# Antibody Fv design against a Streptomyces phosphopantetheine-binding protein

Target, a phosphopantetheine-binding protein from Streptomyces aureocirculatus (possibly a single domain of it): GAARAYVPPSTPQEQQLCDLVAQVLKVERVGMSDDFFDLGGDSLLATRLASRIGKTLGAGVPIRAVFEADDIAALARTVRNASSTRRPKLRRISRSAPTG

Starting Fv: VH: QVQLQQSDAELVKPGASVKISCKASGYTFTKKRIHWAKQKPEQGLEWIGYIHPRDGDTKYNEKFKGKATLTADKSSSTAYMQLNSLTSEDSAVYFCKRGIPDHWGQGTTLTVSS VL: DIQMTQSPASLSVSVGETVTITCRASENIGLNIAWYQQKQGKSPQLLVYAASVLEDGVPSRFSGSGSGTQYSLKINSLQSEDFGSYYCQHFANKRGTFGGGTRLEIK

This is the structural model for those sequences.
């Protein structure tokens, strides 16, 4: 078959995701148009990936999302959405100094 | 809206060949493997093999080597299974399915009758 | 090739009972297993994949478990619509071998 063109990550979060996928799969480089399962992913590795996404990127992504993503770009959108649905805890630590 | 639409039922004579189609829609055809399975009446499912439409990579159950040939046409988003040298033992319903996330075709009934 | 032994081959039970169906692989398949329900005359429908991940729309009374070579599908509080045939399928080593199936019938 034809070789797939490399599509680089375009945001820091996308870069982090590509790096995690590369680490889990033990491959040198992962692009946004790559398919996790084409690169040698399976159910065990998908479970590990979901766990590492939670630990490293702070996004609670179910294993289903790894299976449903046609490519890393789709997975990145899910990771971004999971991060943004977490309400930021804006800690209004009121230092009630002079304005009171 | 993933859909796998299989070709119509076939009635054929022993010794003939048949080609069953599986047209994919609702996803990028070249990104997922297509598996094929056989089910004789009142019996279990048998895995025939898969094809990856991107590059034509195939893997066959040894039982079906020489019997089944799997191909894919990227331009029409259609996978095909050809069955050769048909006998009554080939009468069955044949399914195509996408790899996970899972979707099955509706099945194609093949009847081989002398 | 990796063999899949599914048991039992058939089971006669009443609505409300709990059912467990097992599949044993001849070697480690690394969670690469799915479970399907098939109604008479219909295509199989996915219930569980990756050993334990429930497919969207499948009732929570279904669950999958296992690791290594031993895997199970459990149906709690069986409902009338749950009768039919069940199959496991492994995907290890770029294969797709099915278990022999389990027919679940009304007692």

The site combined helical residues of the target (F37, D38, S43, L44, I63, R64, F67, E68) with nearby loop residues (including G1, D35, D42 and A69 to D71). In the starting complex, CDR-H3 and the region around CDR-L2 surrounded target F67. CDR-H1 and CDR-H2 faced the acidic D70, D71 and D38, CDR-L1 lay against D42 to L44, and acidic CDR-L2 residues paired with R64.

All structures and binding effects described here were computed, and none was measured. Binder residues carry the prefix VH or VL and are numbered sequentially along each chain, not by an antibody scheme. Residues without a prefix belong to the target. Each mutant was made from, and compared with, the best design so far, called the template.

Mutant 1. VL A50I enlarged a CDR-L2 alanine that packed against target F67. Predicted binding was reduced. The isoleucine still met F67, but neighbouring CDR-L1 suffered: VL L31 lost its contact with L44, and VL N32 no longer hydrogen-bonded to or rested against D42. The branched side chain probably took up more room than this spot offered, easing CDR-L1 away from the target.

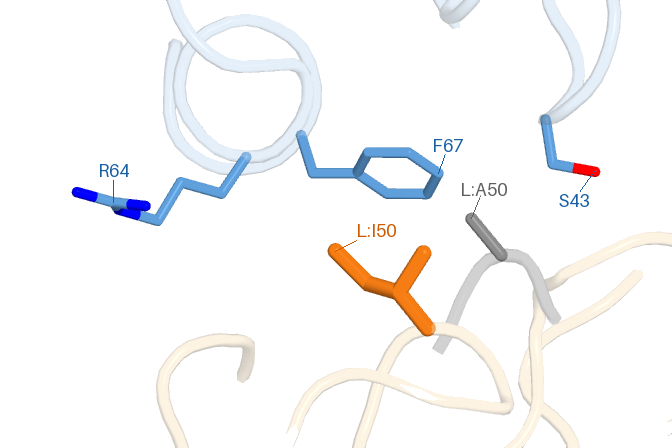
VL A50I beside target S43, R64 and F67, with the old side chain in gray, the new one in orange and target residues in blue. Here and below, any dashes link polar atoms that lie close in one sampled model; the discussion ignores those that don't recur across predictions.

Mutant 2. VL L31I replaced a CDR-L1 leucine that lay against target L44 and hydrogen-bonded to S43 through its backbone. The mutant ranked lower than the template. The isoleucine touched S43 and L44, but the backbone hydrogen bond was gone and the pose shifted, with VH K32 gaining a bond to the backbone of A69. Isoleucine branches closer to the main chain than leucine does, which may have kept the loop from settling against S43.

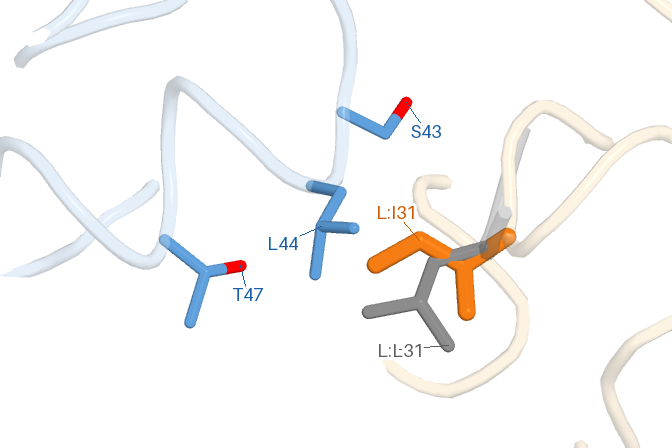
VL L31I with target S43, L44 and T47.

Mutant 3. VH T28I altered a CDR-H1 threonine that only grazed target D70. Predicted binding was essentially unchanged, and the template was kept. The isoleucine made equally little contact, suggesting that this position lay too far out on the rim for the change in polarity to matter.

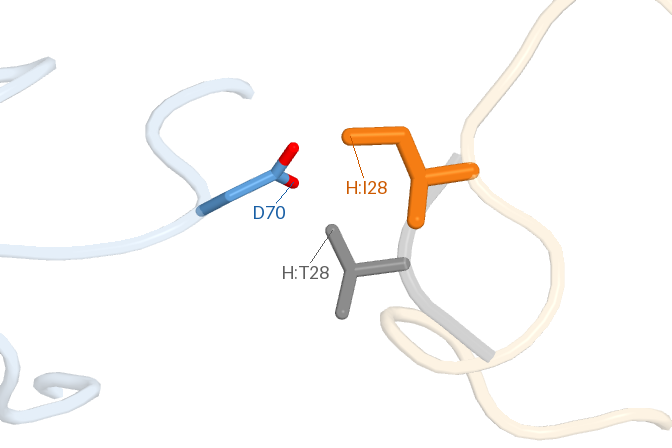
VH T28I near target D70.

Mutant 4. VH P101Y/VL Y49H/VL E55L changed the surroundings of target F67 and R64. The CDR-H3 proline had packed against F67 and E68, the framework tyrosine against R64 and F67, and the CDR-L2 glutamate had formed a salt bridge with R64. The combination was predicted to destabilize the complex. VH Y101 now touched S43 and F67, VL H49 touched I63 and F67, and VL L55 scarcely reached R64, while VH I100 lost its contact with F67. Giving up the salt bridge and rearranging the packing around F67 were both plausible costs, but the mutations could not be judged separately.

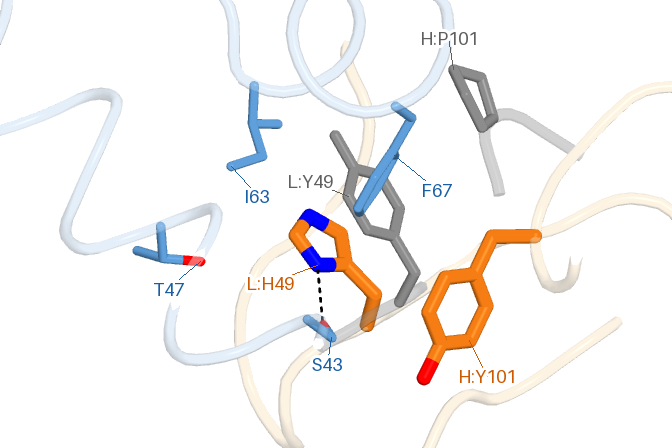
VL Y49H and VH P101Y with target S43, T47, I63 and F67, the old binder superimposed on the new pose.

Mutant 5. In VH K32R/VH R33Y/VL N32R, both CDR-H1 positions had been marginal, VH K32 brushing target F67, A69 and D70, and VH R33 brushing D38. VL N32 was more engaged, hydrogen-bonding to D42 and to both the side chain and backbone of S43. This mutant was far inferior by the score. It gave no reliable pose, so new contacts could not be assigned. An arginine may have been too long for the close polar fit at S43, though either VH mutation could also have contributed.

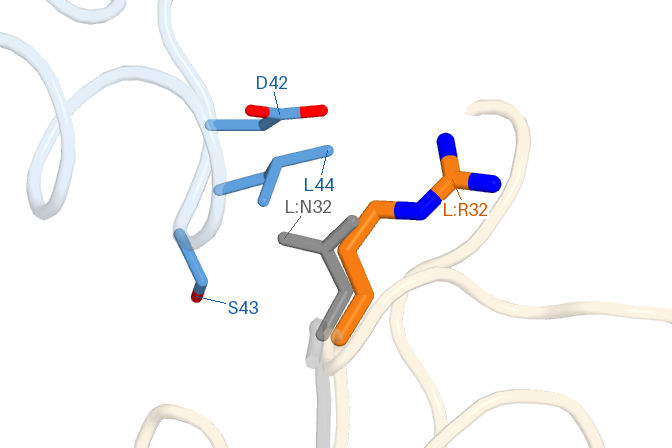
VL N32R with target D42, S43 and L44, the mutant superimposed on the template's pose.

Mutant 6. VH P101D put an acidic side chain in place of the proline lying against target F67 and E68. The predicted effect was negative. The aspartate found no lasting contact with the target. A carboxylate is a poor partner for an aromatic ring or another acid, and removing the proline may also have loosened the short CDR-H3 loop.

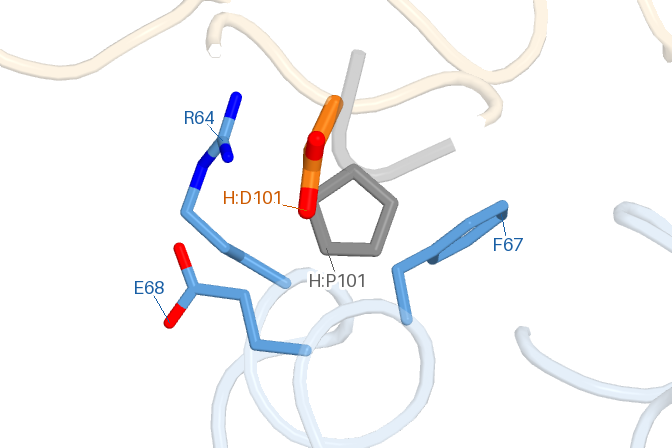
VH P101D with target R64, F67 and E68.

Mutant 7. VL L54D replaced a CDR-L2 leucine that was only just within reach of target R64. The mutant ranked about level with the template, which stayed in place. Although an aspartate could in principle pair with R64, it made no persistent contact, probably because the side chain pointed away from the interface.

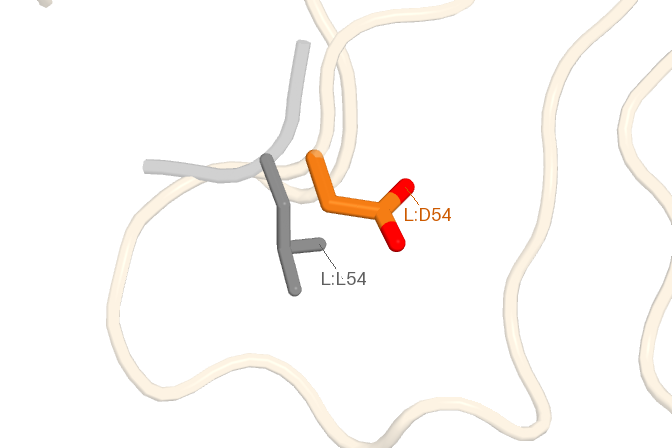
VL L54D, with no target residue near enough to be drawn.

Mutant 8. VH I100R exchanged a CDR-H3 isoleucine, which packed against target F67, for a long basic residue. The mutation was predicted to stabilize the complex, and this design became the template. The arginine kept the F67 contact, added packing against F37, formed a salt bridge with D35 and hydrogen-bonded to the backbone of F67 and A69. VH P101 lost its own contact with F67. Arginine appeared to suit this mixed surface because its aliphatic stem could lie along the aromatic rings while its charged tip reached the acid and backbone carbonyls.

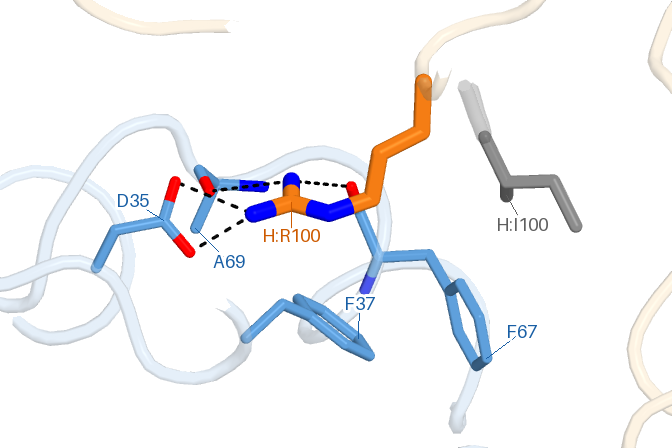
VH I100R with target D35, F37, F67 and A69.

Mutant 9. VH R100Y/VL L54G/VL D56T replaced that arginine, with its links to target D35, F37, F67 and A69, along with two CDR-L2 residues. VL L54 had hardly touched R64, whereas VL D56 formed a salt bridge with it and sat near the like-charged E68. Predicted binding fell. VH Y100 packed against F67 and hydrogen-bonded to S43, VL T56 made a hydrogen bond to R64, and VL G54 had no stable contact. Trading the salt bridges to D35 and R64 for neutral interactions was a likely cause, although no single mutation could be blamed.

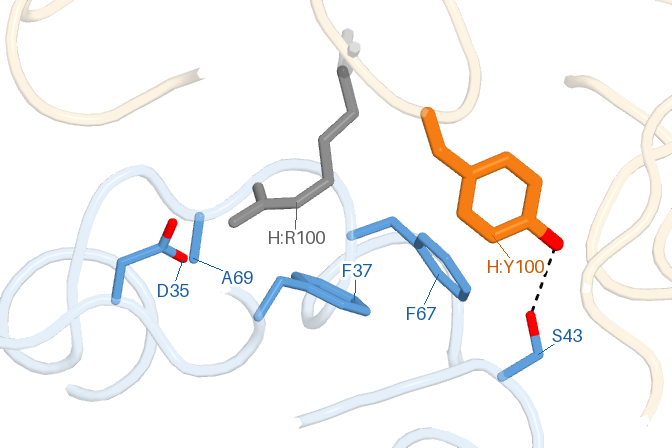
VH R100Y with target D35, F37, S43, F67 and A69.

Mutant 10. VH P101I changed the CDR-H3 proline, which in the current template no longer held a consistent contact with the target. The mutant ranked far lower. The isoleucine packed against target R64 and F67, but the pose moved. VH K32 lost a salt bridge to D70, and both VH H52 and VH R54 let go of D38. VH R33 gained a salt bridge to D35, while VH K31 came up against the like-charged R77. Since tyrosine (among other mutations), aspartate and isoleucine had all fared worse here, the proline probably mattered more for the loop's shape than for its own contacts.

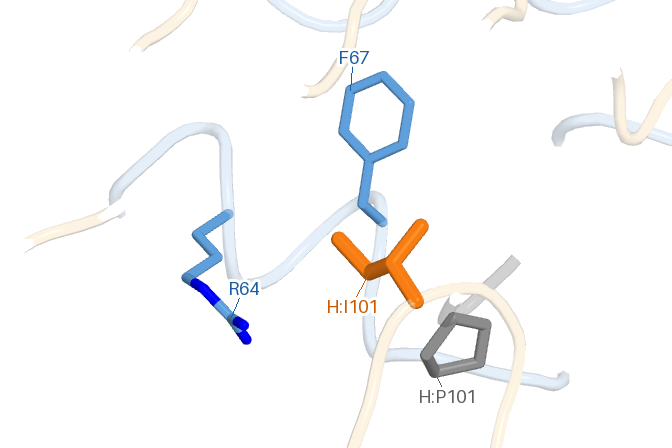
VH P101I with target R64 and F67.

Mutant 11. VH H52Y/VL N32D/VL Y49F touched separate parts of the interface. The CDR-H2 histidine had hydrogen-bonded to target D38, the CDR-L1 asparagine to D42 and S43, and the framework tyrosine had rested on F67. Predicted binding improved, and all three mutations were carried forward. VH Y52 kept the bond to D38 and also packed against it, and VL F49 contacted R64 as well as F67. VL D32 retained the bonds to S43 but lost the one to D42, now a like-charged neighbour. Elsewhere, VH K32 gained a bond to the E68 backbone and VL L31 packed against S43. The added packing may have outweighed the repulsion, but the contribution of each mutation remained unknown.

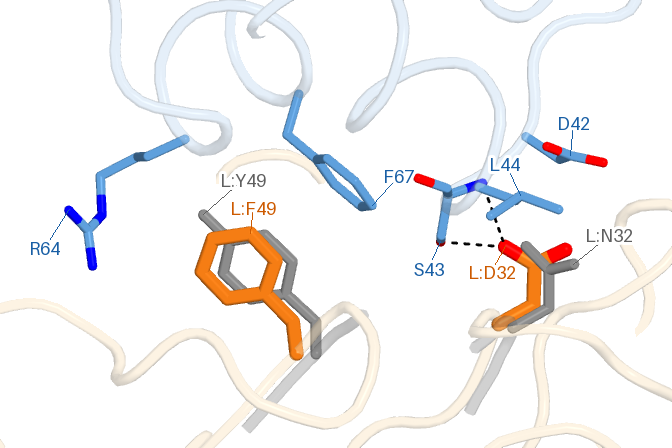
VL N32D and VL Y49F with target D42, S43, L44, R64 and F67.

Mutant 12. VL F91M replaced a CDR-L3 phenylalanine that lay against target F67. There was no appreciable predicted effect, and the mutation was not kept. The methionine made no regular contact with the target, so the ring's packing had probably added little, perhaps because other residues already covered F67.

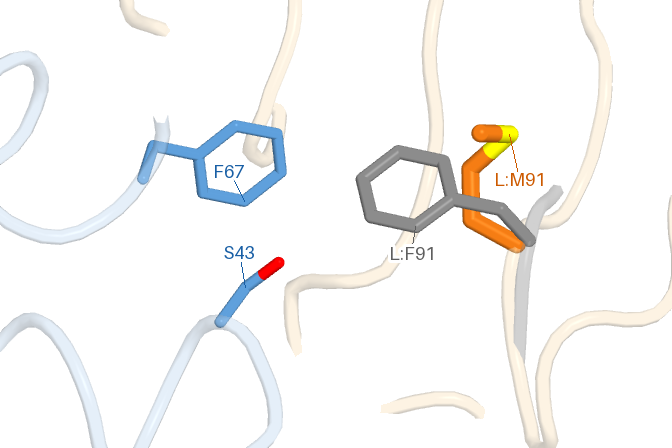
VL F91M with target S43 and F67.

Mutant 13. VH K32Y replaced the CDR-H1 lysine that by now formed a salt bridge with target D70 and a hydrogen bond to the E68 backbone. The change was predicted to destabilize the complex severely. No dependable pose emerged, leaving the tyrosine's contacts unknown. A bulky neutral ring could not reproduce the charge pairing and may not have fitted against this acidic stretch. The earlier arginine at this position had come with other mutations, so it did not show whether positive charge alone would suffice.

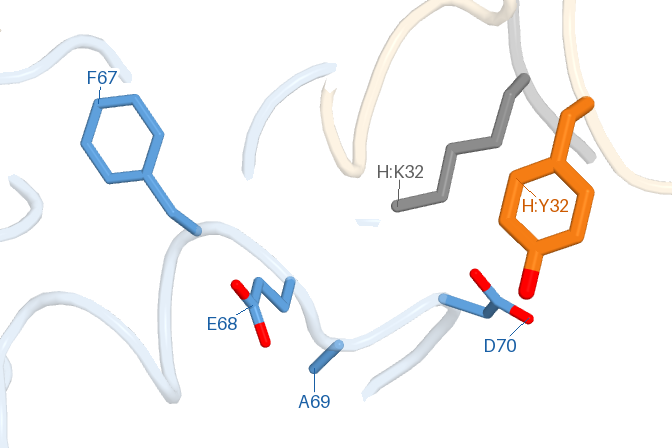
VH K32Y with target F67, E68, A69 and D70, the mutant superimposed on the template's pose.

Mutant 14. VL F91Y added a hydroxyl to the CDR-L3 ring that packed against target F67. The mutant was superior by the score and became the template. The tyrosine hydrogen-bonded to S43 in place of the F67 contact. Some other interactions lapsed: the VH K31 salt bridge to D71, the VH K32 bond to the E68 backbone and the VL L31 backbone bond to S43. Given that methionine had been neutral, the gain probably came from the hydroxyl reaching S43, though the contacts did not explain why it outweighed those losses.

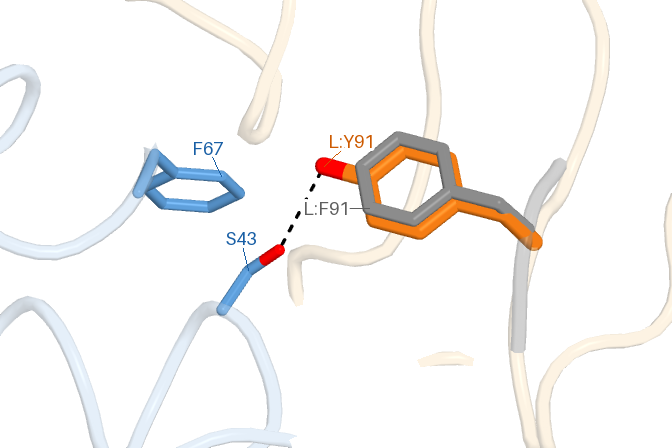
VL F91Y with target S43 and F67.

Mutant 15. VL D32G/VL L54V/VL Y91M replaced the aspartate and tyrosine that hydrogen-bonded to target S43, the former also lying close to D42, and a leucine whose backbone now bonded to R64. Predicted binding was sharply reduced, and the template was retained. The model could not place this mutant with confidence. Methionine at VL 91 and aspartate at VL 54 had each been tolerated in earlier templates, so removing both side-chain partners of S43 at once was a plausible cause, though it was not isolated.

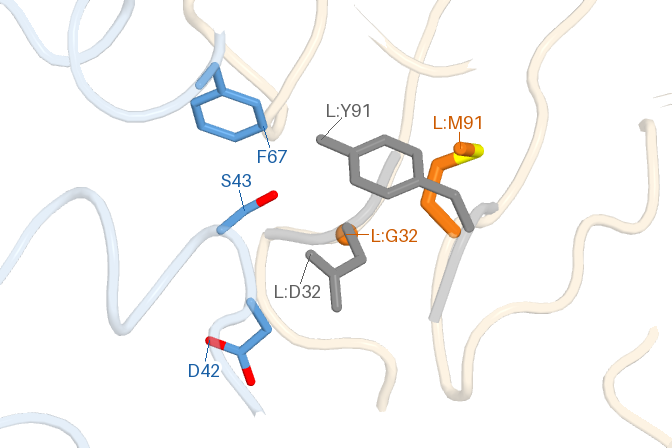
VL Y91M and VL D32G with target D42, S43 and F67, the mutant superimposed on the template's pose.

The best design overall was mutant 14, which carried VH H52Y/VH I100R/VL N32D/VL Y49F/VL F91Y. It ranked far higher than the starting Fv, and its interface was predicted with confidence.

Final Fv: VH: QVQLQQSDAELVKPGASVKISCKASGYTFTKKRIHWAKQKPEQGLEWIGYIYPRDGDTKYNEKFKGKATLTADKSSSTAYMQLNSLTSEDSAVYFCKRGRPDHWGQGTTLTVSS VL: DIQMTQSPASLSVSVGETVTITCRASENIGLDIAWYQQKQGKSPQLLVFAASVLEDGVPSRFSGSGSGTQYSLKINSLQSEDFGSYYCQHYANKRGTFGGGTRLEIK

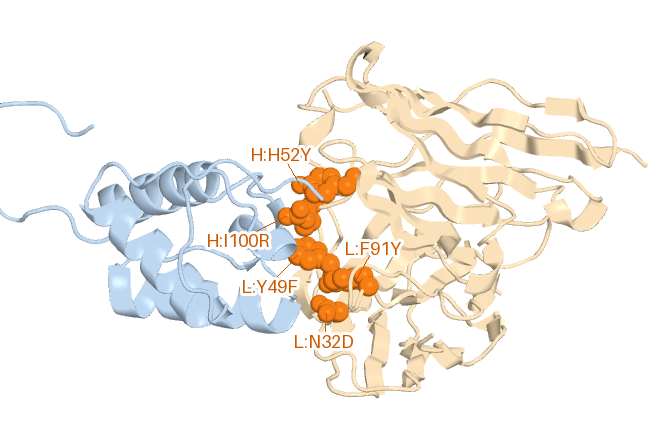
The whole final complex, with the target in pale blue, the binder in pale orange and side chains that differ from the start as orange spheres.

The predictions favored a binder that enclosed target F67 with well-fitted packing and met the surrounding charges with opposite ones. Around F67, that meant a small residue at VL 50, an aromatic ring at VL 49 and an arginine at VH 100 that also reached F37 and D35, with proline at VH 101 apparently shaping the loop. The target's acidic side was matched by VH K32 at D70, and by VH R33 and VH Y52 at D38, while R64 paired with the acidic VL E55 and VL D56. Target S43 suited hydrogen-bonding partners, a short one at VL 32 and tyrosine at VL 91, with leucine at VL 31 covering L44.

The predictions disfavored isoleucine at VL 31 or VL 50, tyrosine at VH 32 and every replacement tried for VH P101. Combinations that removed salt bridges or the side chains bonding to S43 also ranked lower. Single changes at the peripheral VH 28 and VL 54 made little predicted difference.